Side-chain changes in a minibinder designed against RecX

The target was the regulatory protein RecX from Cellvibrionales, with the sequence: MDLLARREHSRKELVAKLAQRFPSCEADIAIVVERLALERLQSDQRFAESYLRMRANSGFGPSRIRMELRDRGVSETIIDEAFADAGFDWFEQLQSVYQKKYADVPPKDRRELAKRQRFLHHRGFDAESIRRVCRTA

The starting design was a 74-residue minibinder with the sequence: QDFDFNFDFDDDFDAEFLERLVQELMNYKYENGLSSEEFTRFLISEFRRIGDDNLYPVMAYIMFYLAIKERENQ

Co-folded model of the target and the binder:
């Protein structure tokens, strides 16, 4: 199912899509995208809220999701508001990701443990939470 | 007036469909004597009537292309 054409878009994403087809029209593109934002047909706030939920439900942690939102042009204020409003318990999210990937199978050795920790860190979870989940597994 | 916004933005970009749609919209503007702002408000109301927040890239593309066409006629 294709959800890309029917999803929220950041201001930066819309500008980039238009610029790809009309590379010398930056001022006209900016005017149009600004009008859509003023009419609330485009909203970085709604984009951030939707993106955050989608990525969290896909098993990504807060530091990675923040980085991805910044890369898509969302302001730090909007990012902070989206995280506050979503209200995820990020340790519970981490536990779910760990259980889904590793179940209750302990790591074979120190090398496997380190590999699990790197995977979870790359997913965007913090080191203290990762140490906790790996100790209780 | 009944406009067809069935436009594939990402996969099979149909320039002929876009050109026809833009021409129909410009004809509507001309036939009804709409100012540029009145026409823009009409377009926004049509986008909302379709009732789909997911049309944002299509909306942006249509508005941009119409702005270019309007400038060419000046």
């Amino acid at each position: 199912m294709d959800l890309l054409a029917r999803r929220e878009h950041s201001r930066k994403e819309l500008v980039a899509k238009l610029a790809q087809r009309f590379p010398s029209c930056e001022a006209d593109i900016a005017i149009v995208v600004e009008r859509l934002a003023l009419e609330r047909l485009q909203s970085d706030q709604r984009f951030a809220e939707s993106y955050l939920r989608m990525r969290a439900n896909s098993g990504f942690g807060p530091s990675r999701i923040r980085m991805e939102l910044r890369d898509r042009g969302v302001s730090e204020t909007i990012i902070d508001e989206a995280f506050a409003d979503a209200g995820f318990d990020w340790f519970e999210q981490l536990q779910s990701v760990y259980q889904k990937k590793y179940a209750d199978v302990p790591p074979k050795d120190r090398r496997e443990l380190a590999k699990r920790q790197r995977f979870l860190h790359h997913r965007g979870f913090d080191a203290e939470s990762i140490r906790r989940v790996c100790r209780t597994a | 007036q009944d406009f067809d916004f069935n436009f594939d933005f990402d996969d099979d970009f149909d320039a002929e469909f876009l050109e026809r749609l833009v021409q129909e919209l410009m004809n509507y503007k001309y036939e009804n004597g709409l100012s540029s702002e009145e026409f823009t408000r009409f377009l926004i109301s049509e986008f909302r009537r379709i009732g789909d927040d997911n049309l944002y890239p299509v909306m942006a593309y249509i508005m941009f292309y119409l702005a270019i066409k309007e400038r060419e006629n000046q």

Nothing was measured in the laboratory; all structures and mutational effects were computed predictions.

The first variant, p.Arg41Gly/p.Met63Arg, ranked lower than the starting design, which remained the working design. In binder helix 2, Arg41 had formed a salt bridge with target Glu39, while Met63 in helix 3 had rested against target Arg35 and Leu36. The variant could not be placed reliably on RecX. Glycine cannot form that bridge, and the new arginine may have been repelled by target Arg35.

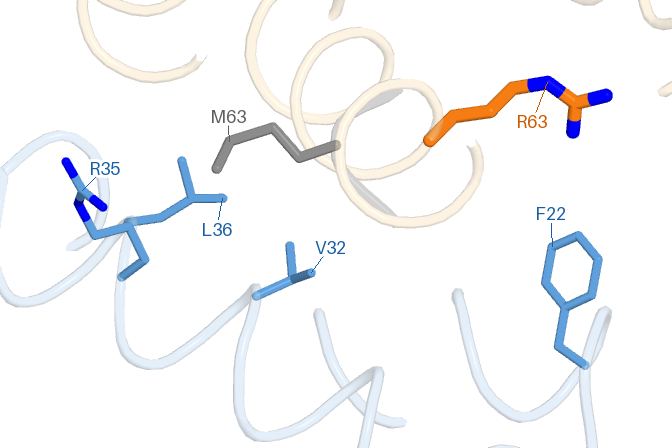
Binder p.Met63Arg, overlaid on the earlier pose, is shown with target Val32, Arg35 and Leu36 (old side chain gray, new side chain orange, target residues blue). The close-ups each come from a single predicted structure, whose polar contacts are dashed; the text counts only contacts that most of the models share.

The variant p.Asp10Ala/p.Met59Trp underperformed in silico and was discarded. Binder Asp10 had paired with target Lys17, and binder Met59 had lain against target Leu41. No dependable model of the new complex emerged, so the lost charge and crowding by the large indole ring were both plausible causes.

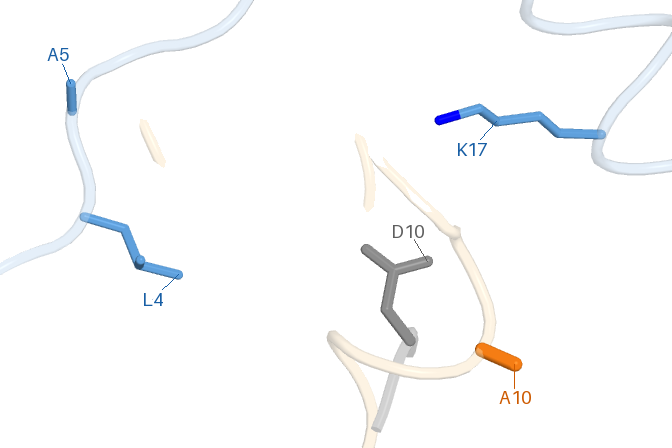
Binder p.Asp10Ala is shown with target Leu4, Ala5 and Lys17.

With p.Tyr56Phe/p.Phe64Val, predicted binding was much stronger, and this variant became the working design. Binder Tyr56 had hydrogen-bonded to target Glu8 and Arg46 while touching Leu41; lacking the hydroxyl, Phe56 settled among target His9, Leu14 and Leu41. Binder Phe64 had contacted target Phe22, Cys25, Asp28 and Ile29, whereas the smaller Val64 sat in a wholly nonpolar group of target residues: Leu18, Phe22, Ile29 and Val32. The binder shifted, bringing its Ile68 onto target Phe22 and Cys25 and giving up the salt bridges of its Asp10 and Arg41. Better hydrophobic seating of helix 3 apparently outweighed those losses.

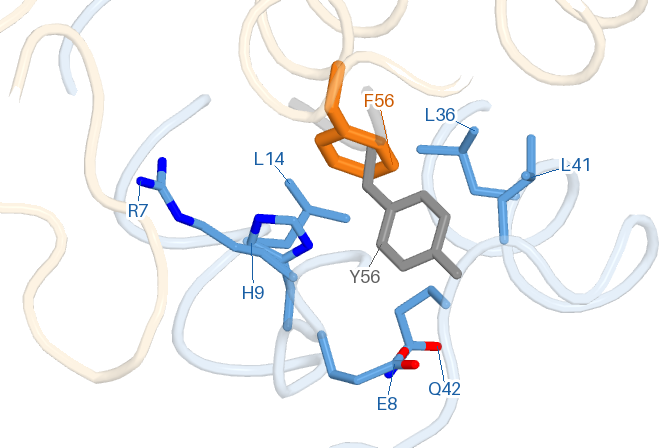
Binder p.Tyr56Phe is shown with target Glu8, His9, Leu14 and Leu41.

The pair p.Phe47Lys/p.Val64Phe was predicted to be strongly deleterious and was not kept. Binder Phe47 had covered target Leu41, and Val64 had occupied the nonpolar pocket around target Ile29. The new contacts were too uncertain to interpret. Lysine probably suited the leucine surface poorly, and the restored phenyl ring may have been too large for the pocket, but their effects could not be separated.

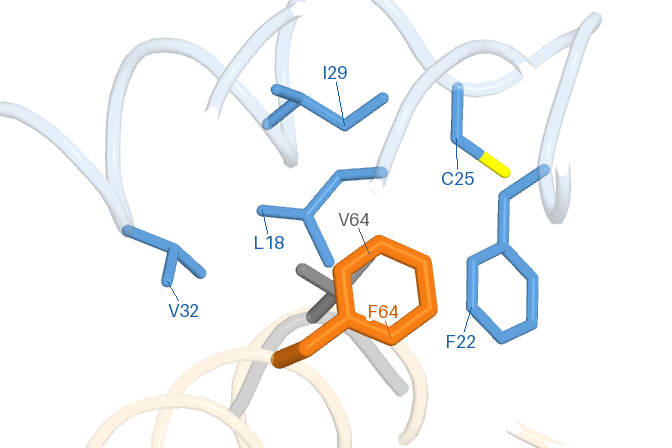
Binder p.Val64Phe is shown with target Leu18, Phe22, Ile29 and Val32.

The variant p.Phe47Tyr/p.Tyr65Trp outperformed the working design in silico and replaced it. Binder Tyr47 preserved the aromatic contact with target Leu41. Binder Tyr65 had only grazed target Phe22, whereas Trp65 lay firmly against it. The broader ring offered a likely explanation, although neither mutation was tested alone.

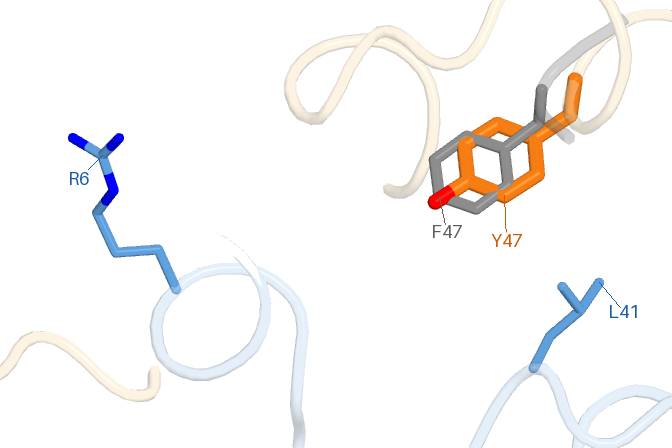
Binder p.Phe47Tyr is shown with target Arg6 and Leu41.

The combination p.Ala60Gly/p.Met63Ile was computed to be highly unfavorable and was dropped. Binder Met63 had spanned target Val32, Arg35 and Leu36, but in the shifted complex Ile63 reached only Val32. Binder Ala60 had lightly touched target Leu18, Val32 and Leu36, and Gly60 lost the last of these. The shorter, branched isoleucine seemed to lack methionine's reach, and glycine may also have destabilized helix 3.

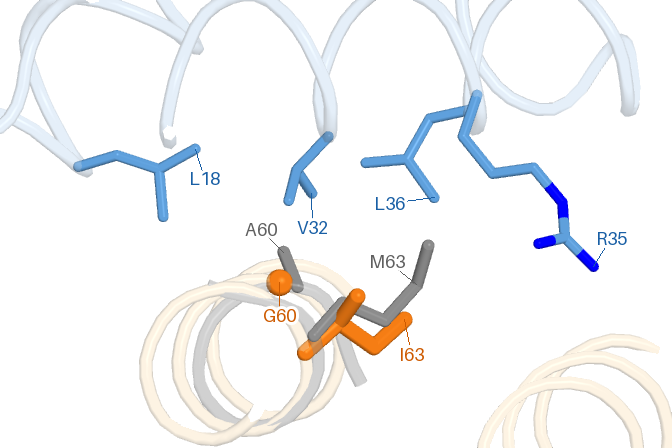
Binder p.Ala60Gly/p.Met63Ile is shown with target Leu18, Val32, Arg35 and Leu36.

The variant p.Phe7Met/p.Phe9Asp was predicted to be neutral, leaving the working design unchanged. In the binder's N-terminal loop, Phe7 had contacted target Leu14, Lys17 and Leu18, and Phe9 had shared Leu18. The binder moved, and neither replacement held a persistent contact. These loop interactions therefore appeared to contribute little, despite their hydrophobic character.

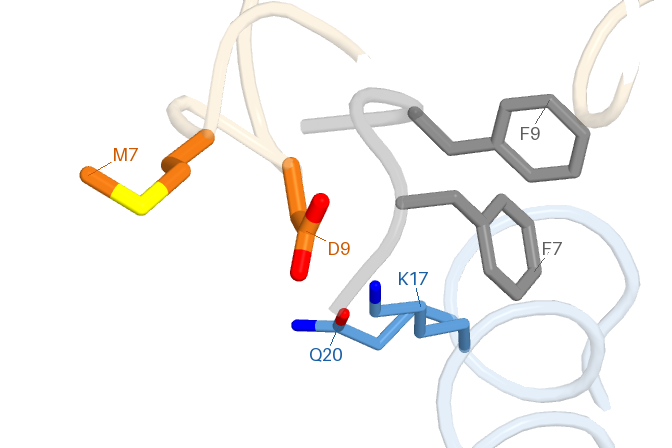
Binder p.Phe7Met/p.Phe9Asp is shown with target Lys17 and Gln20, the old binder overlaid on the new pose.

Predicted binding was much weaker for p.Thr40Ala/p.Arg71His, which was set aside. Binder Thr40 had only brushed target Arg35, whereas binder Arg71 had leaned on target Asp28 and formed a salt bridge with it. The variant yielded no trustworthy binding geometry. Histidine is shorter than arginine and mostly uncharged at neutral pH, making loss of the bridge the likelier cause, though an effect at position 40 was not excluded.

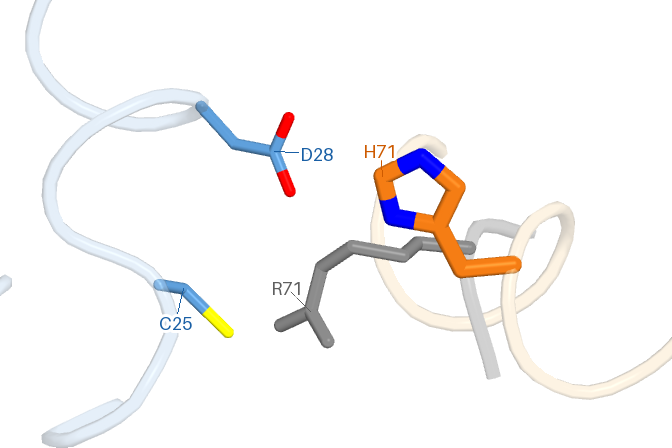
Binder p.Arg71His is shown with target Cys25 and Asp28.

The variant p.Phe56Lys/p.Ala67Tyr ranked far lower and was rejected. Binder Phe56 had been surrounded by target His9, Leu14, Leu36 and Leu41. Lys56 instead hydrogen-bonded to the backbone of target Leu41 and brought its positive charge near target Arg46. Binder Ala67 had scarcely reached target Asp28 and Val32, while Tyr67 pressed against Asp28 and Ile31 in a shifted complex. Trading hydrophobic burial for charge repulsion was probably costly, and the bulky tyrosine may have helped displace the helix.

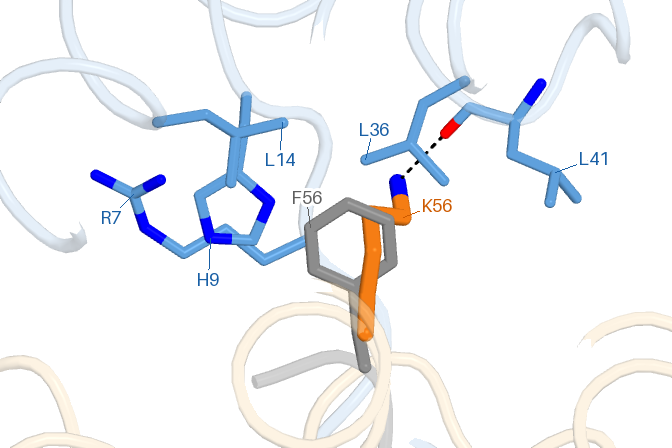
Binder p.Phe56Lys is shown with target His9, Leu14, Leu36 and Leu41.

For p.Phe9Asp/p.Gly33Asn, the ranking was essentially unchanged, and neither mutation was retained. Binder position 9 again lost its contact with target Leu18, while loop position 33 had no stable target partner as either glycine or asparagine. This supported the view that binder Phe9 was dispensable.

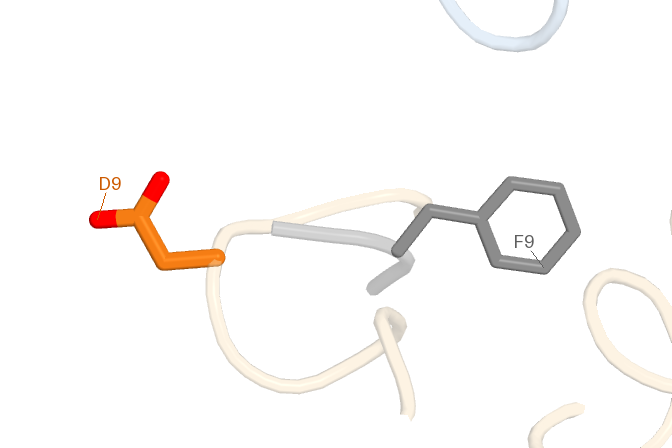
Binder p.Phe9Asp is shown with the old binder overlaid on the new pose and no target residue near enough to draw.

The pair p.Phe3Tyr/p.Phe5Leu performed about as well as the working design in silico and was not adopted. Binder Phe3 had skimmed target Arg6, and binder Phe5 had rested on target Phe47, Tyr51 and Met54. Neither new residue engaged RecX consistently, although binder Asp53 gained a hydrogen bond to the backbone of target Arg7. The aromatic patch reached by the loop thus seemed unnecessary.

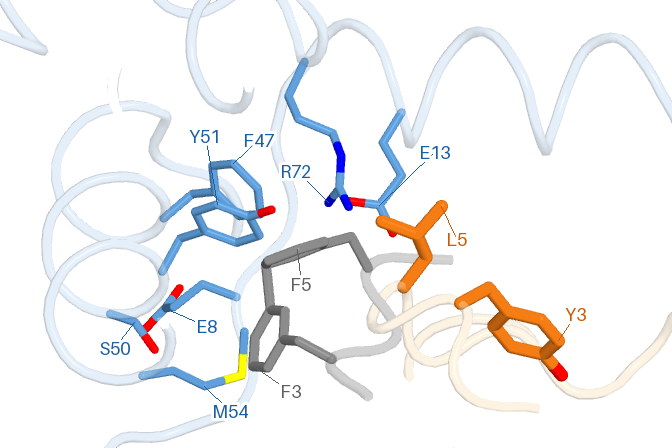
Binder p.Phe3Tyr/p.Phe5Leu is shown with target residues including Phe47, Tyr51 and Met54.

The variant p.Arg41Lys/p.Val64Gly was predicted to be severely deleterious and was discarded. Binder Arg41 had lain near the like-charged target Arg35, and Val64 had filled the space between target Leu18, Phe22, Ile29 and Val32. No reliable arrangement was found for the variant. Because lysine conserved the charge, the more probable cause was glycine, which would leave the pocket empty and make the helix more flexible.

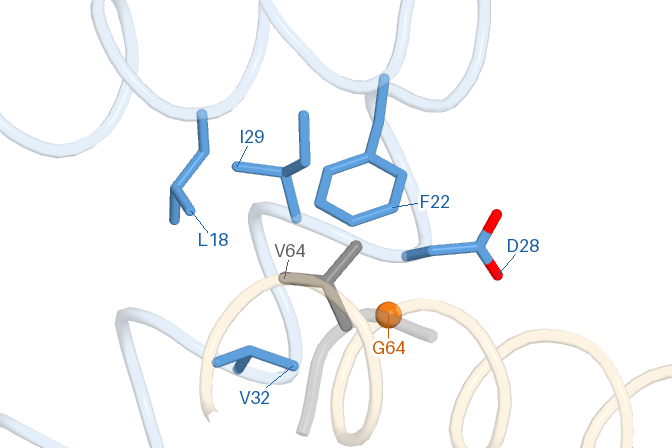
Binder p.Val64Gly, overlaid on the earlier pose, is shown with target Leu18, Phe22, Ile29 and Val32.

The combination p.Ile44Lys/p.Val64Met greatly underperformed in silico, so the working design stood. Binder Ile44 had contacted target Glu39 and Leu41; Lys44 formed a salt bridge with Glu39 but no longer touched Leu41. Bridges from binder Glu37 to target Arg35 and from binder Arg48 to target Glu39 disappeared, suggesting that the lysine competed with an existing partner. Binder Met64 kept valine's neighbors but extended to target Asp28, as phenylalanine had. Together, the variants at position 64 pointed to a pocket suited to a compact nonpolar side chain, although each carried another mutation.

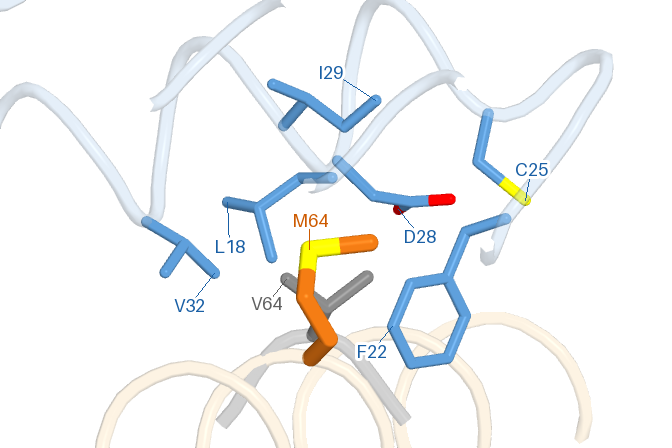
Binder p.Val64Met is shown with target Leu18, Phe22, Asp28, Ile29 and Val32.

With p.Asn6Asp/p.Phe56Gln, predicted binding was weaker, and the variant was not kept. Binder position 6 lost its marginal contacts with target Glu13 and Lys17. Binder Gln56 exchanged the ring's hydrophobic packing for hydrogen bonds to the backbone of target His9 and Leu41 and a contact with Gln42. The binder shifted, and its Met59 left target Leu41. As with lysine, polar bonds appeared to be a poor substitute for a buried phenyl ring, even though binder Asp10 gained a salt bridge to target Arg21.

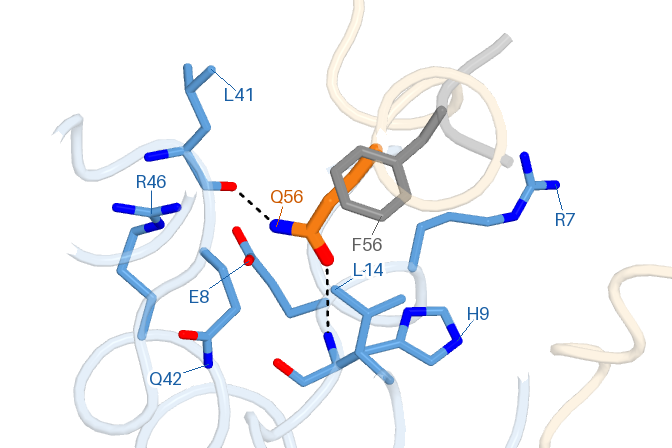
Binder p.Phe56Gln is shown with target His9, Leu14, Leu41 and Gln42.

The variant p.Phe5Leu/p.Asn6Asp was computed to be neutral and was not carried forward. Binder position 5 again released target Phe47, Tyr51 and Met54. Where binder Asn6 had made only glancing contacts, Asp6 lay against target Arg7 with a backbone hydrogen bond, but also approached the negative charge of target Glu13. The loop seemed able to change partners with little net effect.

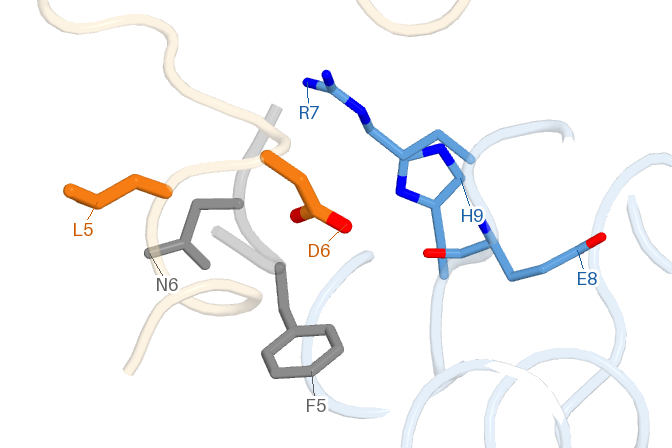
Binder p.Phe5Leu/p.Asn6Asp is shown with target Arg7, Glu8 and His9, the old binder overlaid on the new pose.

The pair p.Phe7Tyr/p.Ile68Trp ranked about level with the working design, which was retained. Binder position 7 moved from target Leu14, Lys17 and Leu18 to Gln20. Binder Trp68 kept isoleucine's contacts with target Phe22 and Cys25 but not Asp28. Extra bulk was apparently tolerated at this end of helix 3, without evident benefit.

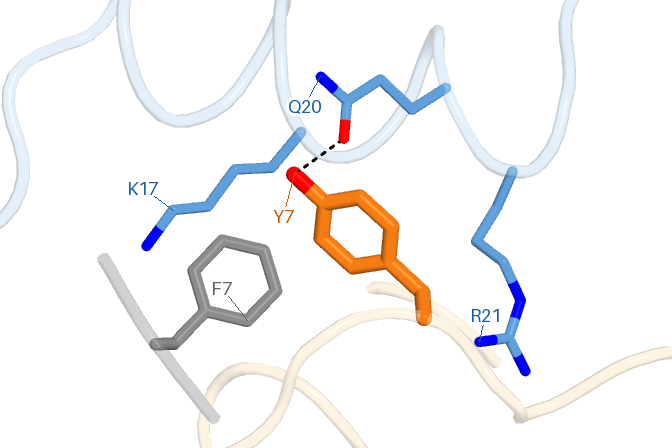
Binder p.Phe7Tyr is shown with target Lys17, Gln20 and Arg21, the old binder overlaid on the new pose.

The variant p.Asn6Asp/p.Pro57Met was predicted to be beneficial and became the working design. Binder Pro57 had held no stable contact in the preceding working design, whereas Met57 reached target Leu14 and Lys17. Binder position 6 remained peripheral, now grazing target Arg21. As the binder shifted, its Arg48 gained a backbone hydrogen bond to target Arg6 and its Phe5 left the target's aromatic patch. Since p.Asn6Asp had appeared earlier without improvement, methionine was the likelier contributor. It added nonpolar surface and restored a backbone amide hydrogen, which may have steadied helix 3.

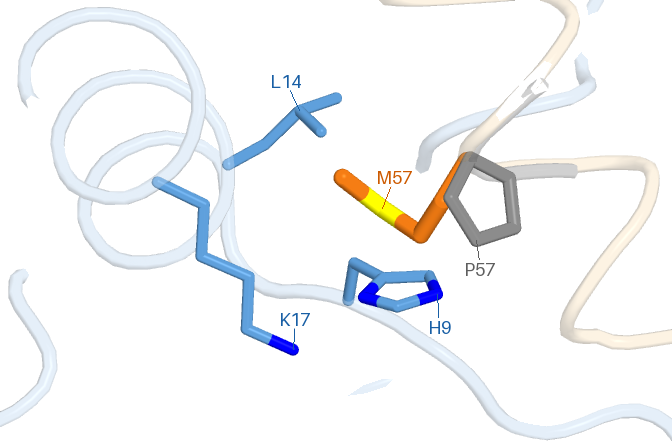
Binder p.Pro57Met is shown with target His9, Leu14 and Lys17.

Predicted binding was essentially unchanged by p.Phe5Leu/p.Glu70Asp, which was not adopted. Binder Phe5 by then only brushed target Arg21, and Leu5 found no lasting partner. Binder position 70 made no consistent contact with either acidic side chain, so there was probably little to gain or lose.

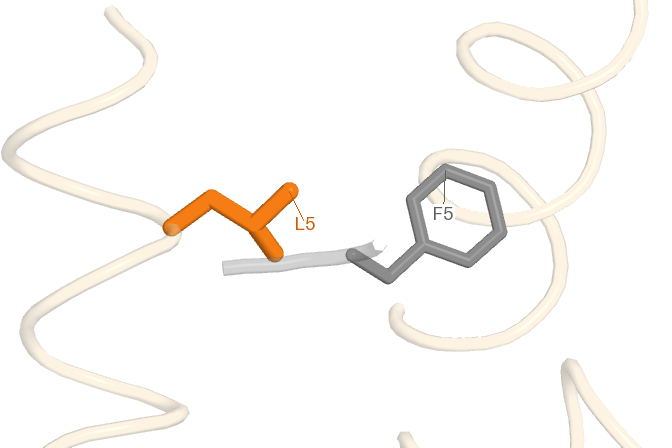
Binder p.Phe5Leu is shown with the old binder overlaid on the new pose and no target residue near enough to draw.

The best design overall carried p.Asn6Asp/p.Phe47Tyr/p.Tyr56Phe/p.Pro57Met/p.Phe64Val/p.Tyr65Trp. It ranked far higher than the starting design, and its interface was predicted with confidence. Its sequence was: QDFDFDFDFDDDFDAEFLERLVQELMNYKYENGLSSEEFTRFLISEYRRIGDDNLFMVMAYIMVWLAIKERENQ

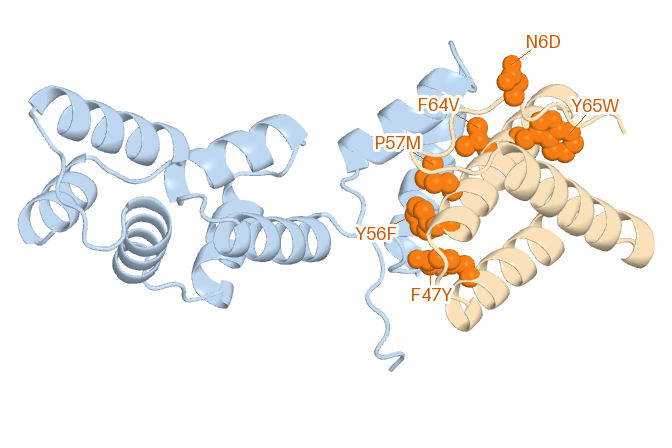
The final complex is shown with the target in pale blue, the binder in pale orange and the side chains that differ from the start as orange spheres.

Taken together, the predictions favored a binder that laid the hydrophobic face of helix 3 across target Leu14, Leu18, Phe22, Ile29, Val32, Leu36 and Leu41. Because mutations came in pairs, the preferences of single positions remained inferences. The best supported were a nonpolar aromatic ring at binder position 56 and a compact hydrophobic residue such as valine at 64. Long, flexible methionines suited positions 57, 59 and 63, while binder Tyr61, Trp65 and Ile68 gathered around target Phe22. From helix 2, Ile44 and an aromatic residue at 47 covered target Leu41. Salt bridges bordered this core, joining binder Glu37, Arg48 and Arg71 to target Arg35, Glu39 and Asp28, respectively.

The predictions disfavored variants with polar or charged residues at binder position 56, added positive charge at 44, 47 or 63, or glycine at 60 or 64. The same held for larger side chains at 59, 64 or 67, isoleucine at 63 and histidine at 71. The phenylalanines of the binder's N-terminal loop could be exchanged with little computed effect, so the predictions favored a close fit of size and polarity along the helices over preserving those loop contacts.